Editing a minibinder against ADP-ribose pyrophosphatase

The target was a bacterial ADP-ribose pyrophosphatase.

Target sequence: MSDSNSSRVGVGVIITRADGNILLGYRIKAGETPSWCLPGGHVEPGETFEVAALRELQEETGIITQQSATIFAIMQQLAANRTAVTAAARVSLADNLAVARLTEPDVFSEWDWFPRSDLPTPLFPASEAMISLWKDNQCPKGWSTYCVV

Starting binder: DEEESELSRREVAALIIDQIMDKHGLEFDEDELEELIEELAYLLKQLREEAIEEGILEQTIWFPIGGKPFEIKYQTNLN

Backbone model:
């Protein structure tokens, strides 16, 4: 993706609180089928994946944490598209006190915490793929994954 | 189609190299970095071609930089 202003690289954030629940938002952006989605977005020029993960988390939910973001995979969707590559980040909170805010009500109608055993439906496709890798260590259908040890 | 795939492989290779550099505290000059990206991109091409024939592939890649091997865990699911 060389001649477009669109970002070619994204980041998705699996943020867990102490009880193991993860944060998902109901994405209602105009022109898209509504679905549950991880926090995330495009990586900005000069930004590391870890910084992008925490920035997107703050921008979309208002959550600020001193916990580090850890990249556990680089994921490539094998079907041709403009944002084919995303970093998979995880952030682990030490308690259950974080509260997500609706900072972008035209894009997300709510944020909520879900147990990994009872996730909402439908999931946004890239979020579903990332959760599948995180939850079951299974490379999702139609993806390649790369984990630097 | 072919050109887009090659650009995508180079982009992934560059991101993997960046992660190795960040994780292990490494820096390379521009020429060395370009060479590493080209080498890894070629390896990723070979892995993808092999995966197309088999459908599912899981491998540990030991990518040498300066004679030291760096571990990359690769998975793909074409189904």
């Amino acid at each position: 993706m060389s001649d477009s202003n669109s970002s070619r690289v994204g980041v998705g954030v699996i943020i867990t609180r102490a009880d193991g629940n993860i944060l998902l938002g109901y994405r209602i952006k105009a022109g898209e089928t509504p679905s549950w989605c991880l926090p995330g977005g495009h990586v900005e020029p000069g930004e590391t994946f870890e910084v992008a993960a925490l920035r997107e988390l703050q921008e979309e939910t208002g959550i600020i944490t001193q916990q580090s973001a850890t990249i556990f995979a680089i994921m490539q969707q094998l079907a041709a598209n403009r944002t084919a590559v995303t970093a998979a980040a995880r952030v682990s909170l030490a308690d259950n006190l974080a509260v997500a805010r609706l900072t972008e009500p035209d894009v997300f109608s709510e944020w909520d915490w879900f147990p990994r055993s009872d996730l909402p439906t439908p999931l946004f496709p890239a979020s579903e793929a990332m959760i599948s890798l995180w939850k079951d260590n299974q490379c999702p259908k139609g993806w390649s994954t790369y984990c630097v040890v | 189609d072919e050109e887009e795939s090659e650009l995508s492989r180079r982009e992934v290779a560059a991101l993997i190299i960046d992660q190795i550099m960040d994780k292990h505290g490494l820096e390379f000059d521009e020429d060395e970095l370009e060479e590493l990206i080209e080498e890894l991109a070629y390896l990723l091409k070979q892995l993808r071609e092999e995966a197309i024939e088999e459908g599912i592939l899981e491998q540990t890649i030991w990518f040498p930089i300066g004679g030291k091997p760096f571990e990359i865990k690769y998975q793909t699911n074409l189904n």

Every structure and outcome here was computed, and none was measured in an assay.

So here's the deal with the first round, E4P/K73D: it was predicted to bind far worse than the starting design. No reliable pose emerged. Binder E4 had made no steady contact, while K73, on the second strand, had paired backbones with target C147 and rested against target V149. Proline can disrupt a helix and aspartate is a poor strand former, so either could have been responsible.

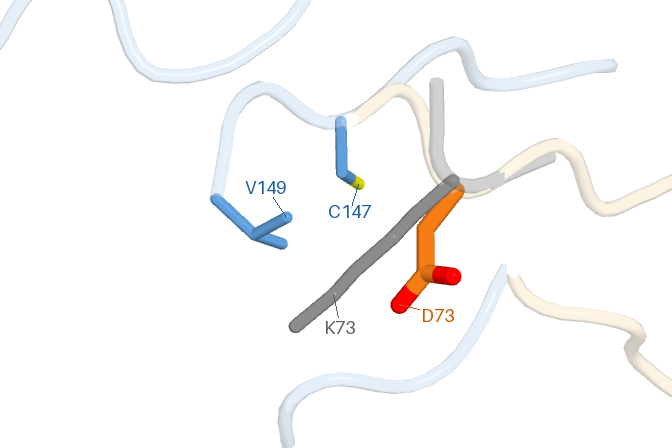
K73D near target C147 and V149, with the old side chain gray, the new one orange and target residues blue. Only one of the repeated predictions is pictured each time, with dashes for its possible hydrogen bonds; the text counts only contacts that most of the models share.

Following E4D/I20V/L78A in round two, the complex showed greatly impaired predicted binding. Binder position 4 still made no steady contact, position 78 still grazed the target, and V20 met target V148 as isoleucine had. However, binder Q19 and K23 both lost interactions with that valine. Shortening residue 20 may have loosened this end of the first helix.

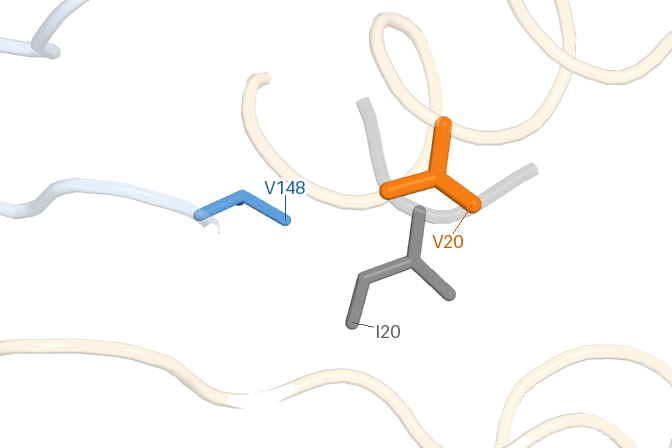
I20V beside target V148.

With K23R/H24M/Q75W included in round three, the binder was expected to underperform the incumbent, still the starting design, by a wide margin. Binder R23 kept the lysine's interactions with target V148, and W75 spread from target C139 onto L133, N137 and Q138. Binder M24, though, lost the histidine's hydrogen bond to the backbone of target V149, which a methionine side chain cannot readily replace.

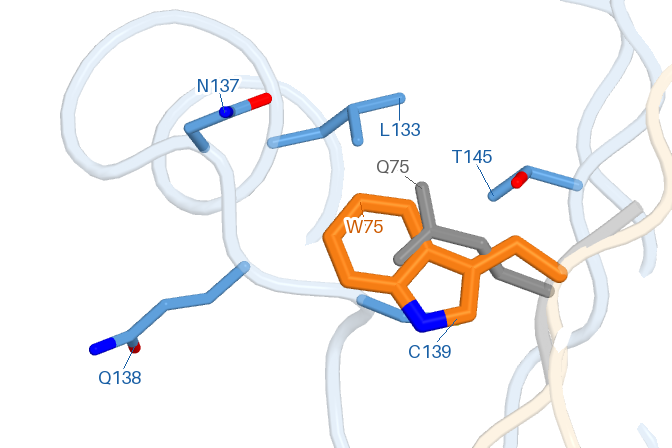
Q75W with target L133, N137, Q138, C139 and T145.

In round four, E11T/Q75W left the binder about equally good in the prediction, and the incumbent stayed. Binder T11 gave up the glutamate's contact with target R8 and only brushed V9, while W75 covered the same broad patch as before. Tryptophan was evidently tolerable here, which suggested that the previous loss owed more to the edits at 23 and 24.

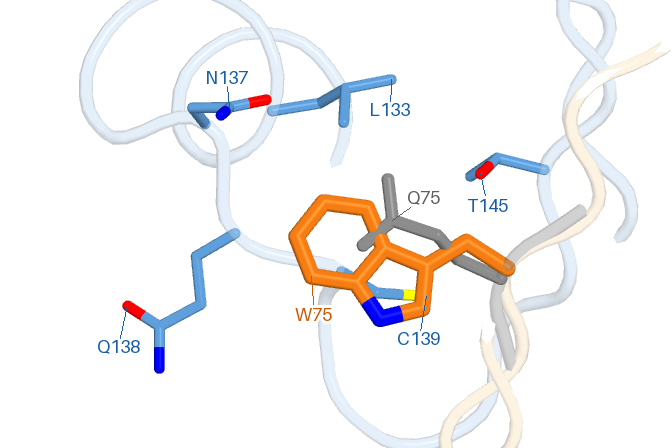
Q75W alongside target L133, N137, Q138, C139 and T145.

Round five's variant, Q19K/N77R, was predicted to bind far worse. It had no convincing pose. Binder Q19 had lain against target F49, I71 and V148, a greasy setting for a charge. Binder N77 had fitted along target C139 to W143, hydrogen bonding to their backbone, where a long arginine might not fit. The two effects could not be separated.

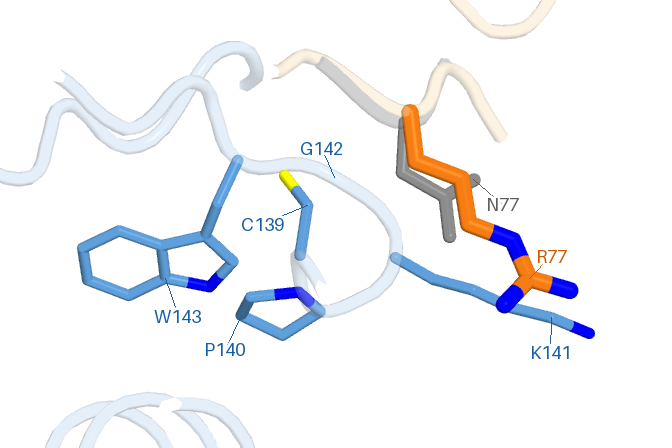
N77R by the target stretch from C139 to W143.

After E11D/L44Y in round six, modelled binding fell sharply. The shorter D11 no longer reached target R8, while Y44, on the second helix, met target Y146 as leucine had. Binder L15 also lost target V85. Since round four had tolerated losing the R8 contact, crowding by tyrosine or aspartate's weak helix preference seemed likelier explanations.

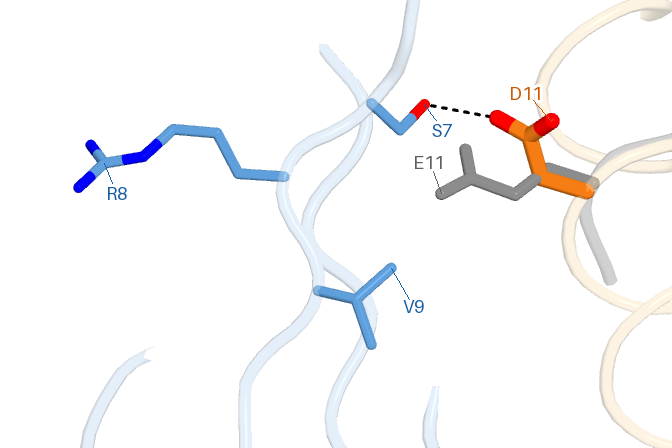
E11D near target S7, R8 and V9.

Carrying I16M/I72V/Y74N in round seven, the binder was expected to fall far behind the incumbent. It could not be placed on the target with confidence. Binder I16 and Y74 had both pressed against target Y146, and I72 had skimmed it. Changing all three, including swapping an aromatic ring for a small amide, probably dismantled that ring's hydrophobic surroundings.

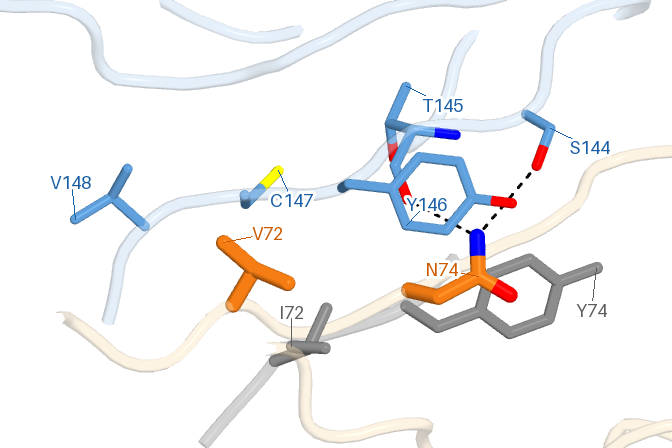
Y74N and I72V with target residues S144 to V148.

Round eight's Q19V/D22K made the binder a stronger one in the prediction, and it became the incumbent. Binder V19 kept the glutamine's contacts with target F49 and I71, though not V148, and offered them a wholly nonpolar surface. Binder D22 had sat near the like-charged target E50, which K22 only grazed. Either a better hydrophobic match or relief of repulsion could have helped.

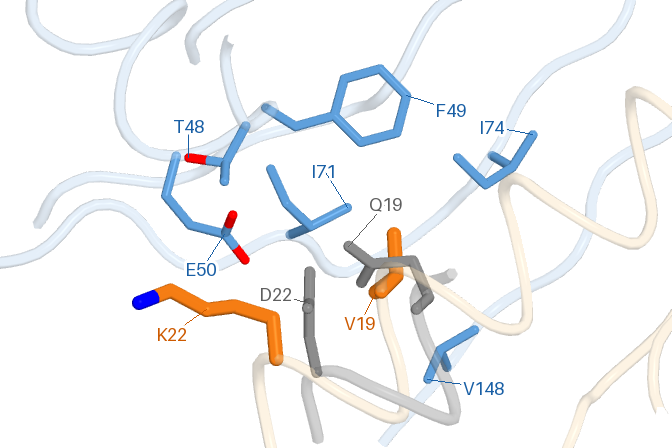
Q19V and D22K with target T48, F49, E50, I71, I74 and V148.

As for L15W/I72L in round nine, that variant was predicted to bind worse. Binder L72 stayed against target Y146 like the isoleucine before it. Binder W15 kept target V9 and F49 but lost V85, and K23 lost a hydrogen bond to the backbone of target I71. The bulky ring may have kept the helix from settling.

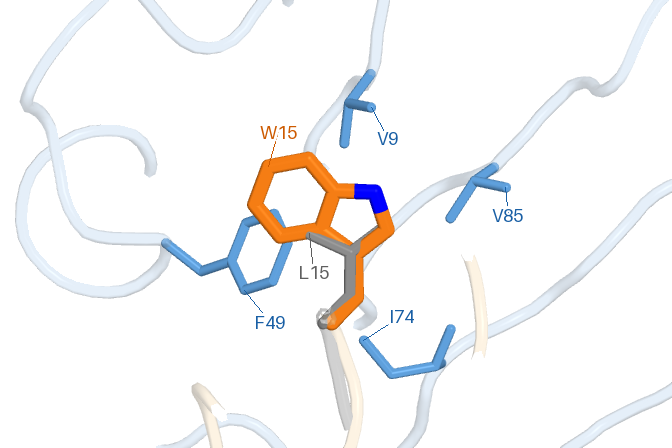
L15W among target V9, F49, I74 and V85.

Following I72V/N77I in round ten, the complex showed much weaker predicted binding. Binder V72 still touched target Y146. Binder I77 preserved the backbone pairing with target G142 and W143 and the contact with K141, but lost P140. A branched, nonpolar residue may have suited this loop poorly, although the visible change was small for such a drop.

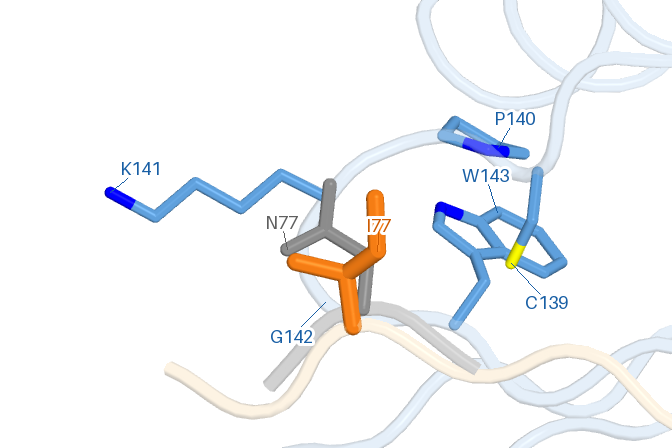
N77I beside target C139, P140, K141, G142 and W143.

With R48M/K73M/T76Y in place for round eleven, the binder was expected to trail the incumbent badly. Position 48 remained marginal, and M73 kept its backbone pairing with target C147. The clearest change was at binder 76, where threonine had hydrogen bonded to target S144 and the backbone of W143. Tyrosine lost those bonds and lay against target L78 instead, probably a poor trade.

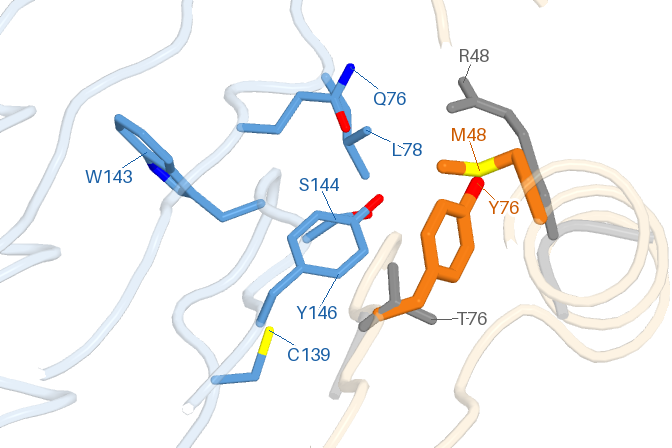
T76Y and R48M with target Q76, L78, C139, W143, S144 and Y146.

K22E/E71K, in round twelve, left the binder with stronger predicted binding and was carried forward. Binder E22 settled against target T48 and E50 despite the like charge, while position 71 only skimmed the target's tail before and after. So charge repulsion at 22 was not decisive. Glutamate's reach may have helped, or lysine at 71 may have suited the target's nearby C-terminal carboxylate.

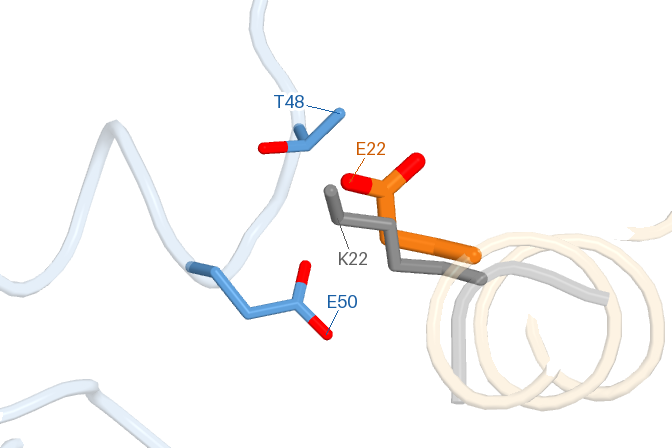
K22E next to target T48 and E50.

Here's how E11L/L15A/Q75R went in round thirteen: it was predicted to bind better, and took over as incumbent. Binder L11 exchanged a hydrogen bond to target S7 for packing against R8, T83 and V85. The smaller A15 let go of target V9 and V85 and sat against F49 and I74, while binder E4 and L7 engaged target T83. On the strand, R75 kept its contacts with target C139 and T145 and added hydrogen bonds to N137. The helix seemed to have reseated, though no single edit could be credited.

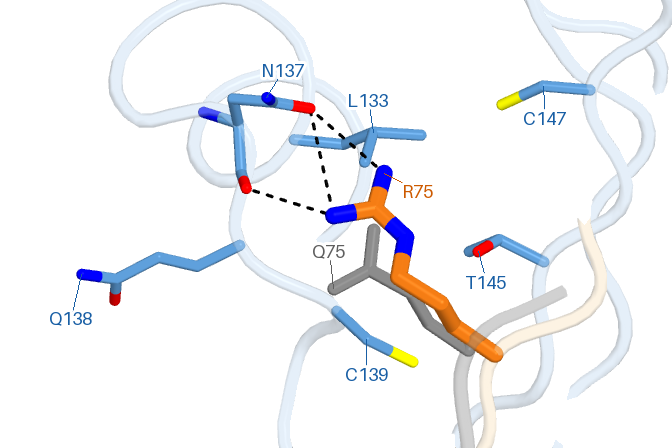
Q75R with target L133, N137, Q138, C139, T145 and C147.

After E4M/Y74M in round fourteen, modelled binding declined. Binder E4 had been hydrogen bonding to the side chain and backbone of target T83, which methionine hardly touched. Binder M74 still met target Y146, but without an aromatic ring, and R48 lost its hydrogen bond to target Q76. Both edits plausibly cost something.

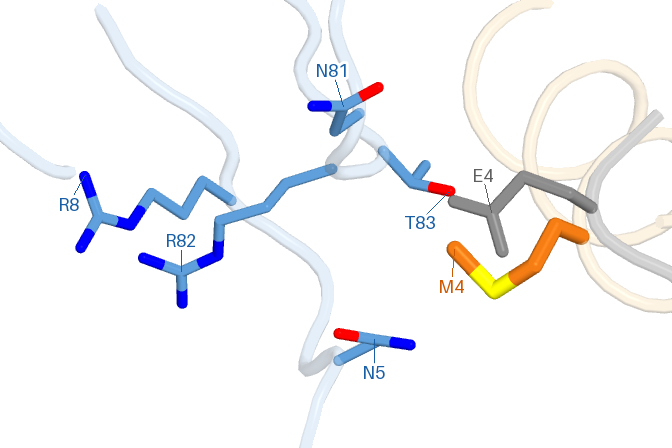
E4M near target N5, R8, N81, R82 and T83.

With L11K/T76F/N79A included in round fifteen, the binder was expected to underperform the incumbent. Binder K11 replaced the leucine's packing with a hydrogen bond to the backbone of target S7, and binder E4 and L7 lost interactions with target T83. Like the earlier tyrosine, F76 abandoned target S144 for L78. Position 79 stayed peripheral, so the other two edits looked the likelier causes.

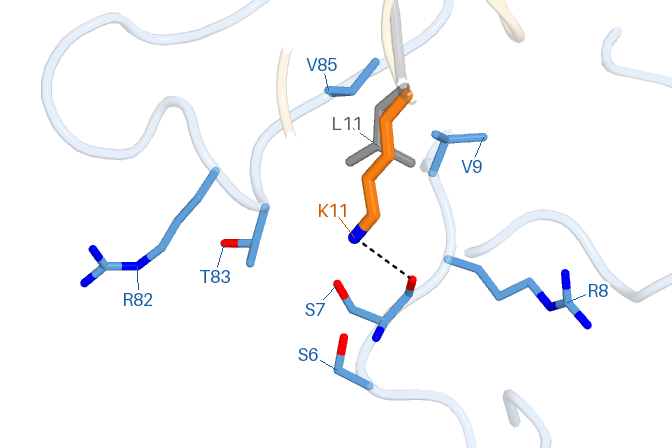
L11K with target S6 to V9, R82, T83 and V85.

In round sixteen, A15I/K23N left the binder weaker in the prediction. Binder I15 added target V9 and V85 to the alanine's contacts, while position 23 went from brushing target V148 to brushing E50. Yet binder L7 lost target T83 and V19 lost target I74. Extra bulk at 15 may have gained local contacts at its neighbors' expense.

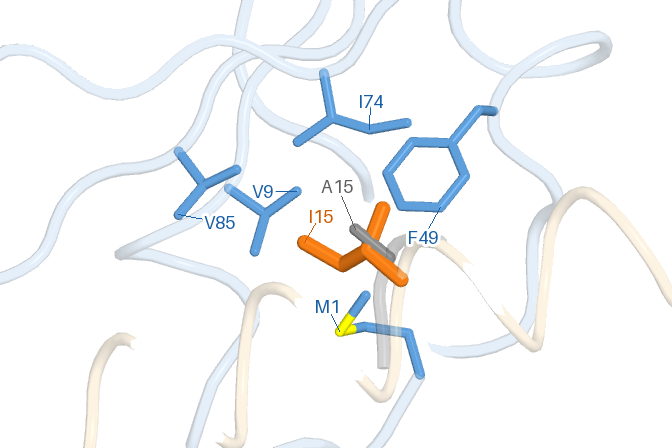
A15I among target M1, V9, F49, I74 and V85.

Round seventeen's variant, E4L/V12S/A15H, was predicted to bind far worse. Binder L4 touched target S7 and T83 without the glutamate's hydrogen bonds. Binder S12 kept target Y146 but lost Q76, and H15 traded target F49 for I71 while keeping I74. Binder L7 and L11 both left target R8. A larger, polar residue at 15 could have displaced the helix, though the other edits may have contributed.

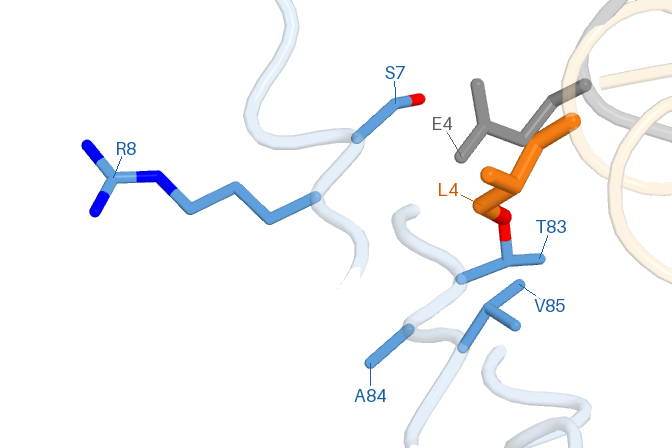
E4L with target S7, R8, T83, A84 and V85, the old binder laid onto the new pose.

Following L7N/E22H/K71Y in round eighteen, predicted binding was essentially unchanged, and the edits were not kept. Binder N7 lost the leucine's contacts with target R8 and T83. Binder H22 met target T48 and E50 without the like charge, and Y71 retained backbone pairing with target V149 but not the packing. Either these positions were forgiving or gains and losses cancelled.

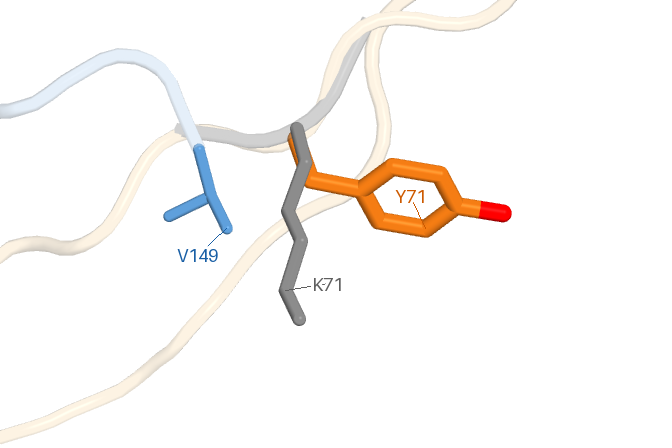
K71Y beside target V149.

With L7F/V12A/L78H in round nineteen, the binder was expected to track the incumbent closely, and did not replace it. Binder F7 added target N5 to R8 and T83, and H78 made firmer contact with target L78. Meanwhile A12 retreated from target Q76 and Y146, and binder L11 swapped target R8 and T83 for A84. Gains at the edges may have offset looser central packing.

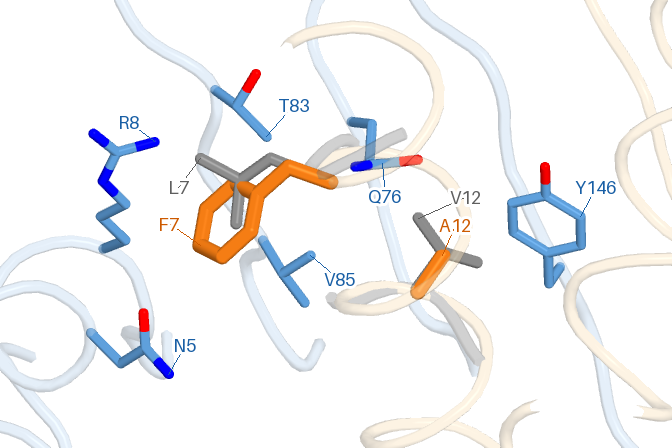
L7F and V12A with target N5, R8, Q76, T83, V85 and Y146.

The best design was therefore the one from round thirteen, carrying E11L/L15A/Q19V/D22E/E71K/Q75R relative to the start. It was predicted to bind far better than the starting binder, with a confidently modelled interface.

Final binder: DEEESELSRRLVAAAIIDVIMEKHGLEFDEDELEELIEELAYLLKQLREEAIEEGILEQTIWFPIGGKPFKIKYRTNLN

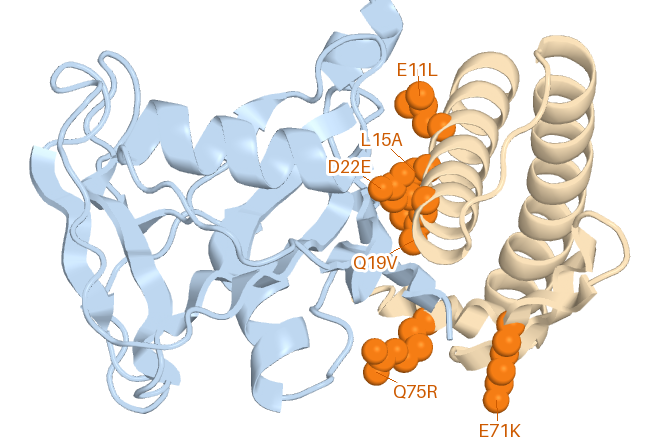
The whole final complex, with the target pale blue, the binder pale orange and side chains that differ from the start as orange spheres.

The predictions favored a binder that laid a helix over the target's hydrophobic patch and paired a strand with its C-terminal segment, though grouped edits made each preference an inference. On the helix, that meant leucine at 11 against target T83 and V85, a small alanine at 15 and a compact nonpolar valine at 19 against target F49 and I74, and a hydrogen-bonding glutamate at 4 for target T83. Binder I16, L44 and aromatic Y74 surrounded target Y146, and I20 covered target V148.

On the strand, the predictions favored intact backbone pairing at binder 71, 73, 75 and 77, with arginine at 75 reaching target N137, a small hydroxyl-bearing threonine at 76 for target S144, and asparagine at 77 along the target's C139 to W143 stretch. Binder positions 7, 22 and 71 appeared more tolerant of side-chain changes. The things to avoid were bulk at 15, charge at 11 or 19, aromatics at 76, and replacing Y74 or N77.